An antibody Fv against an HTH luxR-type domain-containing protein

The starting design was an antibody Fv seated against helices and adjoining loops of its target, an HTH luxR-type domain-containing protein. All structures and binding effects described here came from computation rather than experiment.

Target: MSSKTPHEHRQTRDIVLSDRERQYLGLVARGKHPSHVALITGADETEVKDTLERVRNRLGAANLLNAVSIALLRGLIEQDA

Starting design: VH: EVTLKESGPALVKPTQTLTLTCTFSGFSLSTIIISVGWIRQPPGKALEWLANIDLDNDNSYNPSLKNRLTISKDTSKNQVVLTMTNMDPVDTATYYCARVYIFAFDVWGQGTMVTVSS VL: DIQMTQSPSSLSASVGDRVTITCLASEDDDYNVAWYQQKPGKAPKLLIYAVNVLQSGVPSRFSGSGSGTDYTLTISSLQPEDFATYYCQQSSFSSWTFGGGTKVEIK

Here is the predicted structure of the unmutated complex.
Amino acid sequence: MSSKTPHEHRQTRDIVLSDRERQYLGLVARGKHPSHVALITGADETEVKDTLERVRNRLGAANLLNAVSIALLRGLIEQDA
Amino acid sequence: EVTLKESGPALVKPTQTLTLTCTFSGFSLSTIIISVGWIRQPPGKALEWLANIDLDNDNSYNPSLKNRLTISKDTSKNQVVLTMTNMDPVDTATYYCARVYIFAFDVWGQGTMVTVSS
Amino acid sequence: DIQMTQSPSSLSASVGDRVTITCLASEDDDYNVAWYQQKPGKAPKLLIYAVNVLQSGVPSRFSGSGSGTDYTLTISSLQPEDFATYYCQQSSFSSWTFGGGTKVEIK
């Protein structure tokens, strides 16, 4: 039977991060744990973690810090202070 | 060209405090993904991470040594300083400073050998 | 604190061999993995970071892979200049840990 699952939909062509996604990932890149990101931004901690998990999945990353590395290497988040 | 160089005493007596300075050039602590770390290696043994410092002074330390370590920086001099208290002969090692880029040590200093003995 | 158990601790190989070195993390967590090469009397040199990204200037015969707790450095065809000690390293929010090293020697 057919296996045409949407693997091509998961490929990492032109991924665009929202402002919130970039904000959260940028703080993680500075070494901030998601609970600290929630404190800094005033966001709900569960919302921060869920947002970061969705980004991790879209980037195909093994875990959160790998997702940050991919985002940095692909220019999806800023490196500047 | 990115370079780092360690400086400090070659010989320290037990119980004394070691102060090591890392002087770097070719980069600054001006971006969120660049930091400087210290690593040591006893003769013939594995590498051991000591501490990292970044732009935000969000310092991190090896948990087994954190009560003995202090890392600080002087950005005007492109320097990072590591202080380690209560030195013991088991702390004899080559001490390296290195640049951190994307969670890895991408450029290392040549290392400085520190011997702890009476 | 995440421990990295590196294996083997040493191996003997011939020029041209495929060499595989593994690291096992003590727990699955949010960390990155890097690999370093060190020759006697020299500082370590970064080979691979972010699990599988080749550092600039490193030959393509080096590759990294892994997920979860299991990570691997592979040298596809060993060259004379590759006889060295190799270290894995994890970086997490709390601490950075090196593996114990793998000495690759000429057979």

Numbering runs sequentially along each chain. Binder residues carry VH or VL, and unmarked residues belong to the target.

VH Ile102 and VH Phe103 covered a largely hydrophobic helical face comprising Leu65, Val68, Ser69, Leu72 and Leu73. VL Phe93 lay between Leu65 and the stretch from Val28 to Pro34. The first VL loop hydrogen-bonded around Asn63 to Leu65, while the first VH loop met the target's tail at Gln79. This design was the first incumbent, the best so far, on which replacements were made and against which they were judged.

The first design combined VH p.Ile33Asn, VH p.Ile102Gln and VL p.Asp30Thr. The modelled interface deteriorated sharply, and no reliable binding position emerged. Both isoleucines had touched Leu72, and the aspartate had hydrogen-bonded to the Leu64 backbone. Polar amides probably suited the leucine surface poorly, though no replacement could be blamed individually.

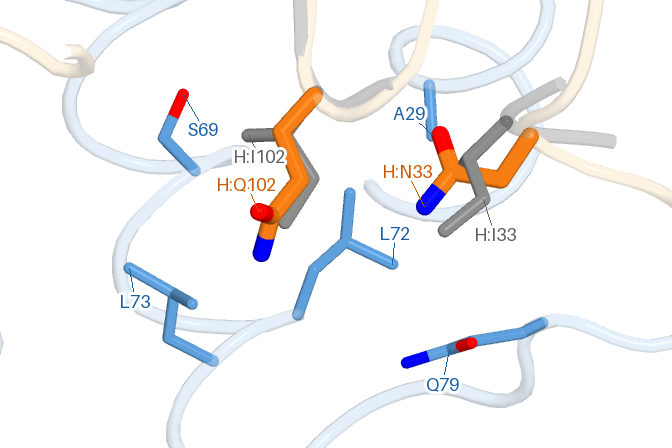
VH p.Ile33Asn and p.Ile102Gln laid onto the incumbent's pose near Leu72 and Leu73, with old side chains gray, new ones orange and target residues blue. Only one of the repeated predictions is pictured each time, with dashes for its possible hydrogen bonds; the text follows the consensus of the predictions, so the two can differ.

With VH p.Thr31Phe and VH p.Leu55Phe, the modelled interface was essentially unchanged. VH Phe31 kept the threonine's neighbours, Gln79 and Asp80, and VH Phe55 reached Arg30 as well as Ala81. Contacts lost elsewhere with Leu64 and Leu65 may have offset that gain. The incumbent stayed.

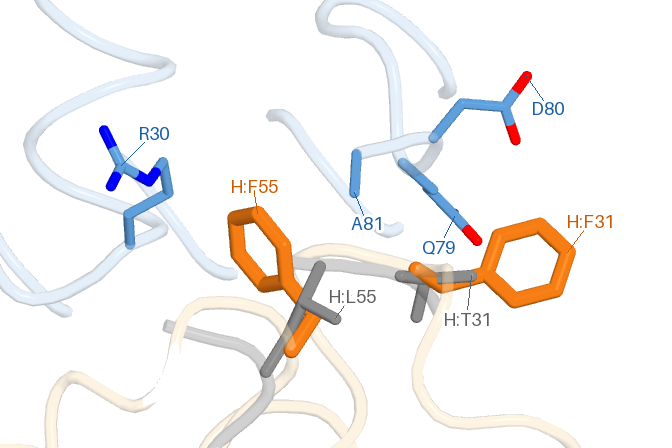
VH p.Thr31Phe and p.Leu55Phe with Arg30, Gln79, Asp80 and Ala81.

Pairing VH p.Asp58Pro with VL p.Asn52Asp improved the modelled interface, and both were carried forward. Neither new residue touched the target steadily, and the salt bridge from VH Asp58 to Lys32 disappeared. However, VH Asn57 gained a hydrogen bond to the Arg30 backbone. Proline restricts backbone motion and may have positioned its neighbour, but its effect was not isolated.

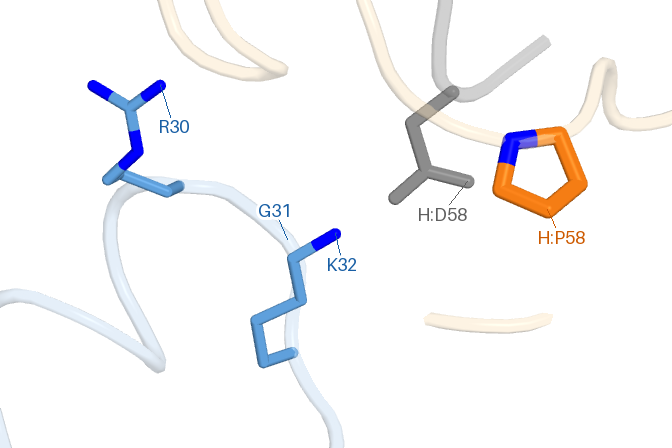
VH p.Asp58Pro with Arg30, Gly31 and Lys32.

Next came VL p.Asp30Phe and VL p.Asn32Gly, and the modelled interface deteriorated. The old side chains had hydrogen-bonded to Asn66, Ser69 and the backbone of Leu64 and Leu65. Their successors only grazed the target, and the binder shifted. Neither phenylalanine nor glycine offers side-chain hydrogen bonds, which plausibly explained the loss.

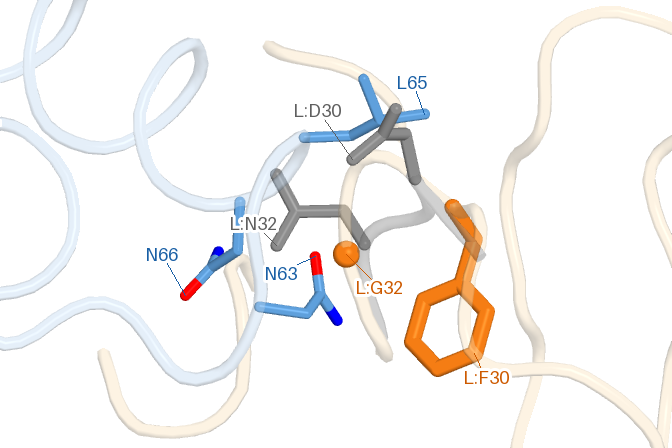
VL p.Asp30Phe and p.Asn32Gly near Asn63, Leu65 and Asn66, with the old binder laid onto the new pose.

VH p.Ile34Asp with VL p.Ala50Asp made the modelled interface deteriorate severely. VH Ile34 had touched Ala81, and the VL Ala50 backbone had hydrogen-bonded to Asn66. The variant could not be placed with confidence, so the cost of burying new charges was only a possible explanation.

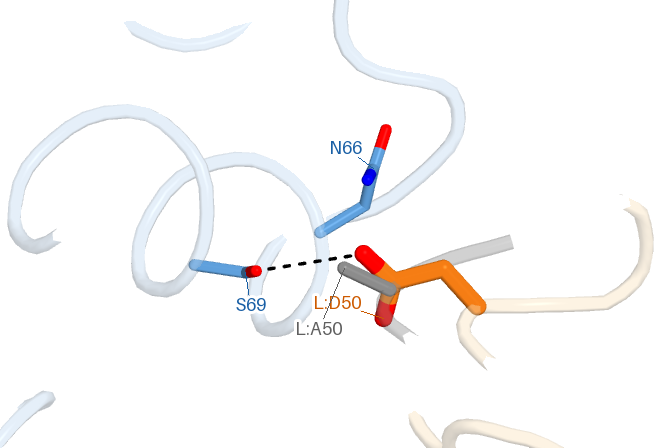
VL p.Ala50Asp with Asn66 and Ser69.

After VH p.Thr31Lys and VL p.Val51Ile, the modelled interface improved, giving a new incumbent. VH position 31 exchanged contact with Arg30 for Ala81, and the larger VL Ile51 rested against Asn66, which valine had only brushed. The binder shifted, and VH Ile32 met Ala29 and Leu72. Closer packing may have outweighed the hydrogen bonds lost by VH Asn57.

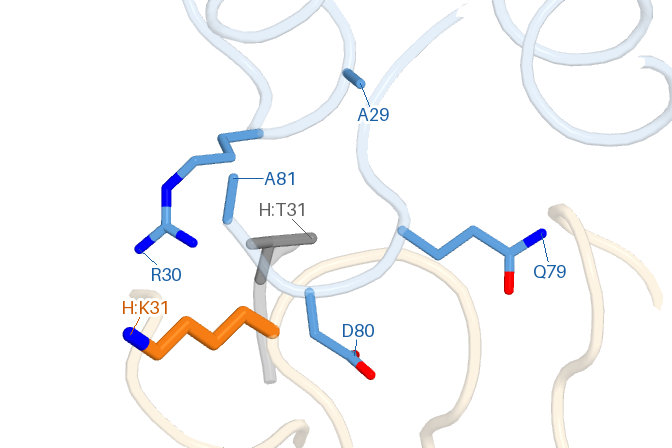
VH p.Thr31Lys with Arg30, Asp80 and Ala81.

The modelled interface under VH p.Phe103Leu and VL p.Tyr49Trp deteriorated. VH Leu103 retained Leu65 but no longer reached Val68, whereas VL Trp49 met Leu73 as tyrosine had. Reduced coverage of the helix by the smaller leucine seemed the likelier cause.

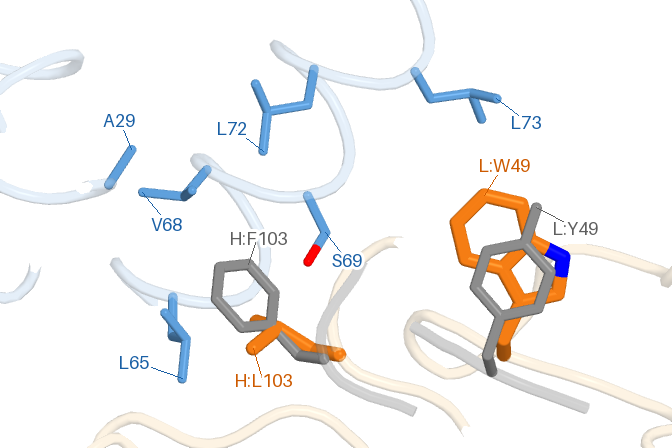
VH p.Phe103Leu and VL p.Tyr49Trp with Leu65, Val68 and Leu73.

A design carrying VH p.Lys31Gln, VL p.Asp30Asn and VL p.Ala50His showed a large deterioration of the modelled interface. VH Gln31 scarcely reached Asp80, VL Asn30 lost the bond to the Leu64 backbone, and VL His50 lay against Ser69 without the backbone bond to Asn66. Histidine's bulk may have contributed to the accompanying shift in pose.

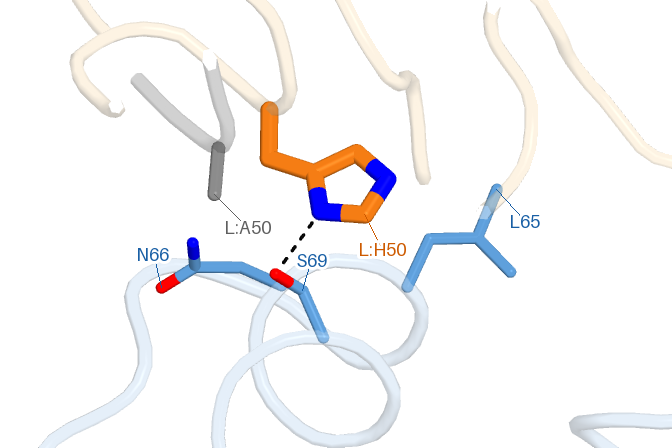
VL p.Ala50His with Leu65, Asn66 and Ser69.

When VH p.Ile102Gln was paired with VL p.Ala50Pro, the modelled interface deteriorated greatly, leaving no dependable pose. Glutamine put a polar group where isoleucine had covered Ser69 and Leu73, while proline may have disturbed the backbone that bonded to Asn66.

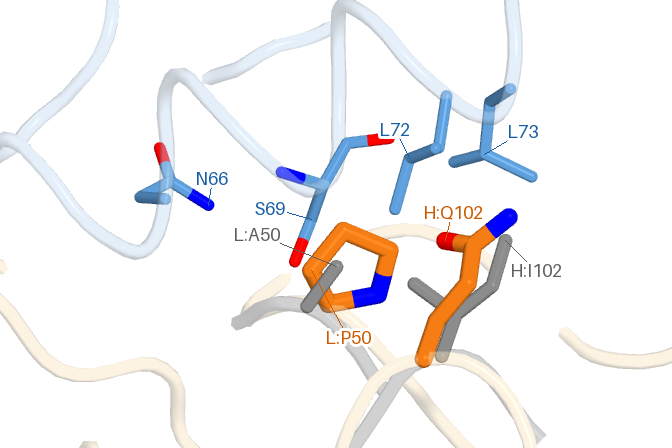
VH p.Ile102Gln and VL p.Ala50Pro laid onto the incumbent's pose near Asn66, Ser69 and Leu73.

VH p.Ile32Leu, VL p.Ala50Ser and VL p.Ser91Leu followed, and the modelled interface deteriorated steeply. VH Leu32 kept Arg30 but traded Ala29 and Leu72 for Asp80. VL Ser50 added hydrogen bonds to Asn66 and Ser69, while VL Asn32 lost its own to Asn66; VL position 91 still only skimmed Leu65. The extra hydrogen bonds apparently could not compensate for the losses.

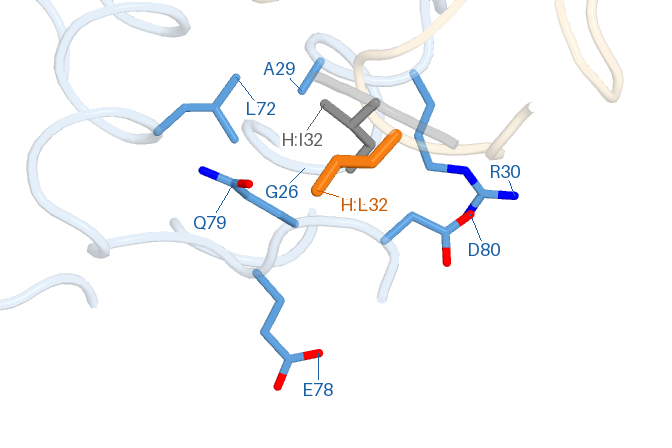
VH p.Ile32Leu with Ala29, Arg30, Leu72 and Asp80.

Together, VL p.Asp30Glu, VL p.Asn32Tyr and VL p.Tyr49Met brought a severe deterioration of the modelled interface. Glutamate preserved the bond to Leu64. VL Tyr32, however, lay against Leu65 and Ser69 without asparagine's hydrogen bonds, and VL Met49 let go of Leu73. Either loss could have mattered.

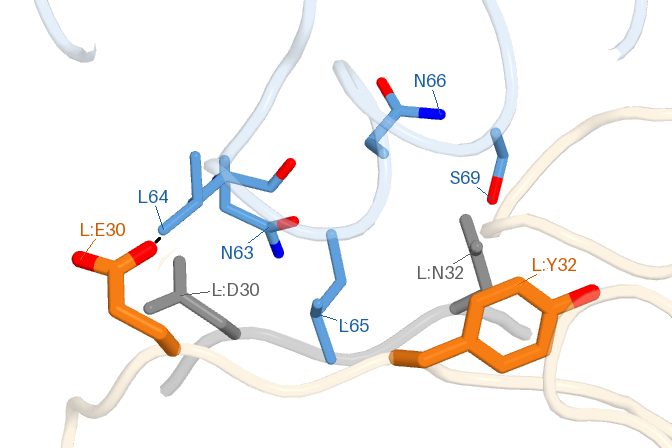
VL p.Asn32Tyr and p.Asp30Glu with Leu64, Leu65, Asn66 and Ser69.

With VH p.Ile33Tyr, VL p.Tyr31Ile and VL p.Asp52Ser, the modelled interface held level and the incumbent remained. VH Tyr33 kept Leu72 and added a hydrogen bond to Gln79, while VL position 52 lost only glancing contacts. VL Ile31 still bonded to Asn63 through its backbone, an interaction that needed no aromatic ring.

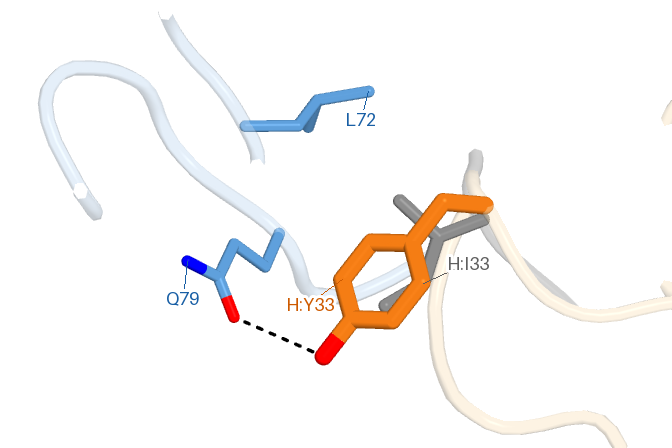
VH p.Ile33Tyr with Leu72 and Gln79.

The next design carried VL p.Asp30Ile and VL p.Tyr31Asn. Its modelled interface deteriorated sharply. VL Asn31 retained the backbone bond to Asn63, but VL Ile30 lost Leu64 and the binder moved. A hydrocarbon side chain cannot accept a hydrogen bond, which pointed to the missing aspartate.

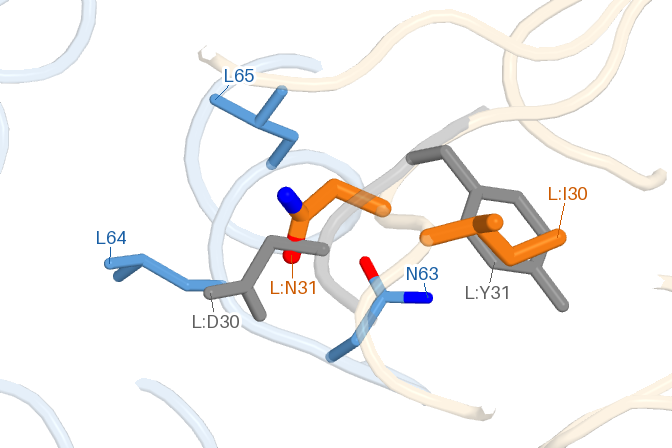
VL p.Tyr31Asn and p.Asp30Ile with Asn63, Leu64 and Leu65.

Combining VH p.Ile33Leu, VL p.Tyr31Ile and VL p.Asn32Glu improved the modelled interface, and all three entered the incumbent. VH Leu33 kept Leu72, and VL Ile31 kept the bond to Asn63. VL Glu32 touched Leu65 instead of bonding to its backbone, yet preserved the hydrogen bonds to Asn66 and Ser69. In the shifted pose, VH Asn57 regained Arg30, and VL Phe93 gained Lys32 and His33. The benefit may have come from this overall reseating.

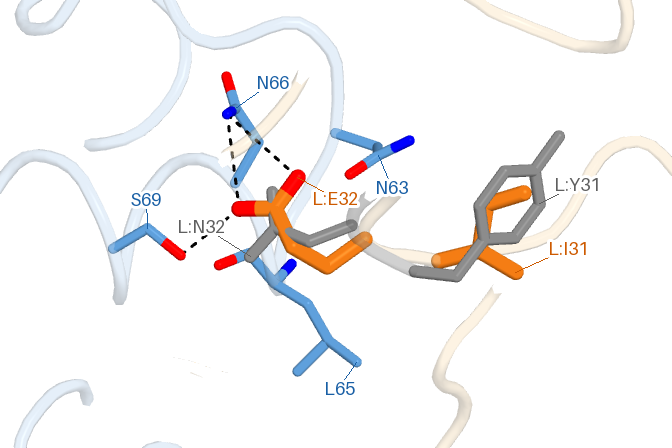
VL p.Asn32Glu and p.Tyr31Ile with Asn63, Leu65, Asn66 and Ser69.

Following VH p.Tyr101Gly and VL p.Phe93Tyr, the modelled interface deteriorated greatly, and the pose became uncertain. Glycine removed a side chain at a position that had hydrogen-bonded to Gln79. Tyrosine added a hydroxyl to a ring nestled among Val28, Gly31, Lys32, His33 and Leu65, where it may have lacked room or a partner.

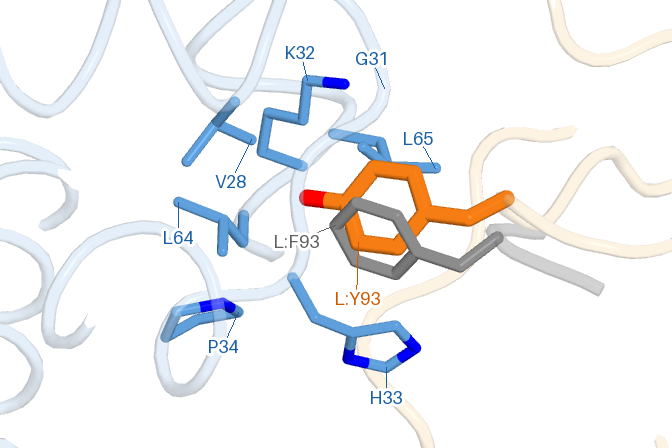
VL p.Phe93Tyr laid onto the incumbent's pose near Val28, Gly31, His33 and Leu65.

VL p.Tyr49Trp and VL p.Ser92Gly left the modelled interface much as it was, and neither was kept. Tryptophan maintained contact with Leu73, although VH Ile102 lost it, and VL position 92 remained marginal. This tolerance supported the inference that VH p.Phe103Leu had caused the earlier deterioration.

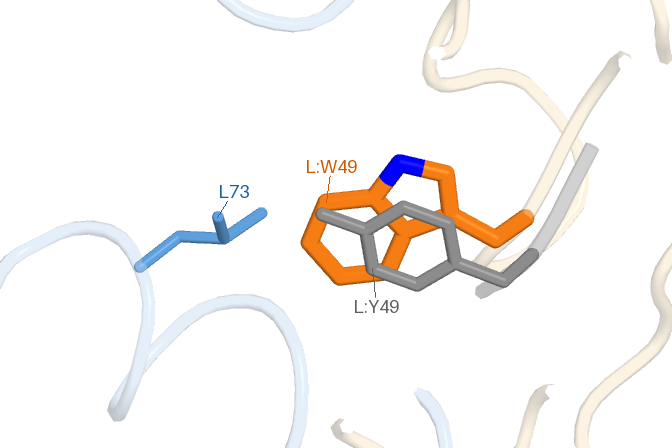
VL p.Tyr49Trp with Leu73.

With VH p.Asn57Ser, VH p.Ile102Met and VL p.Ile31Leu, the modelled interface deteriorated. The hydrogen bonds to Arg30 and Asn63 survived, and methionine reached Leu72 as well as Ser69 and Leu73. The contacts did not explain this outcome.

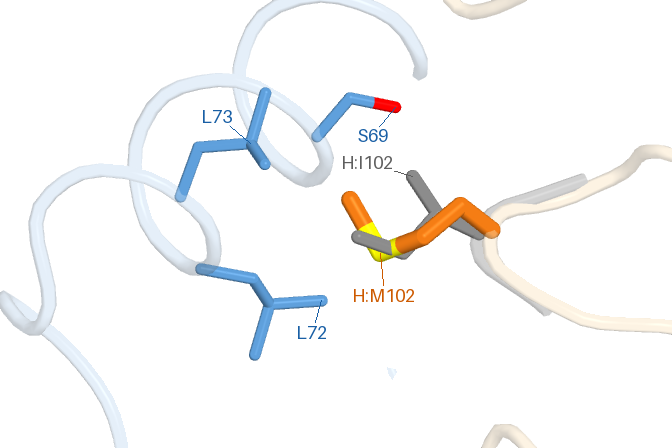
VH p.Ile102Met with Ser69, Leu72 and Leu73.

The best design overall thus carried VH p.Thr31Lys, p.Ile33Leu and p.Asp58Pro, with VL p.Tyr31Ile, p.Asn32Glu, p.Val51Ile and p.Asn52Asp. Its modelled interface was confidently predicted and greatly improved over the start.

Final design: VH: EVTLKESGPALVKPTQTLTLTCTFSGFSLSKILISVGWIRQPPGKALEWLANIDLDNPNSYNPSLKNRLTISKDTSKNQVVLTMTNMDPVDTATYYCARVYIFAFDVWGQGTMVTVSS VL: DIQMTQSPSSLSASVGDRVTITCLASEDDDIEVAWYQQKPGKAPKLLIYAIDVLQSGVPSRFSGSGSGTDYTLTISSLQPEDFATYYCQQSSFSSWTFGGGTKVEIK

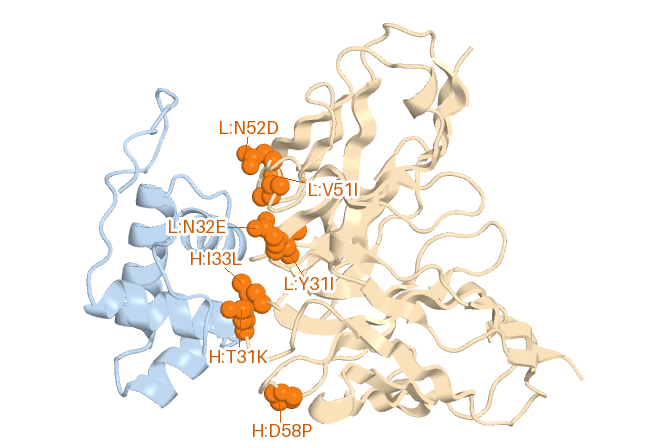
The whole final complex, with the target pale blue, the binder pale orange and side chains that differ from the start as orange spheres.

The predictions favored hydrophobic cover for the target's helical face: VH Phe103 over Leu65 and Val68, VH Leu33 at Leu72, and VH Ile102 with an aromatic residue at VL position 49 against Leu73. They also favored retaining VL Phe93 beside Val28 and the adjoining loop, and VH Ile32, VH Asn57 and VH Tyr101 around Arg30 and Gln79.

Alongside that cover, they favored well-placed polar groups: a carboxylate at VL position 30 for the Leu64 backbone, and a hydrogen-bonding side chain such as glutamate at VL position 32 for Asn66 and Ser69. VL positions 31 and 50 both bonded through their backbones, but the former accepted tyrosine or isoleucine, whereas every design replacing alanine at the latter fared far worse. Because replacements came in groups, these preferences remained inferences. On that evidence, the predictions favored avoiding polar groups at the hydrophobic anchors VH Ile102 and VL Phe93, a smaller side chain at VH position 103, and any replacement that stripped VL position 30 or 32 of its hydrogen bonding.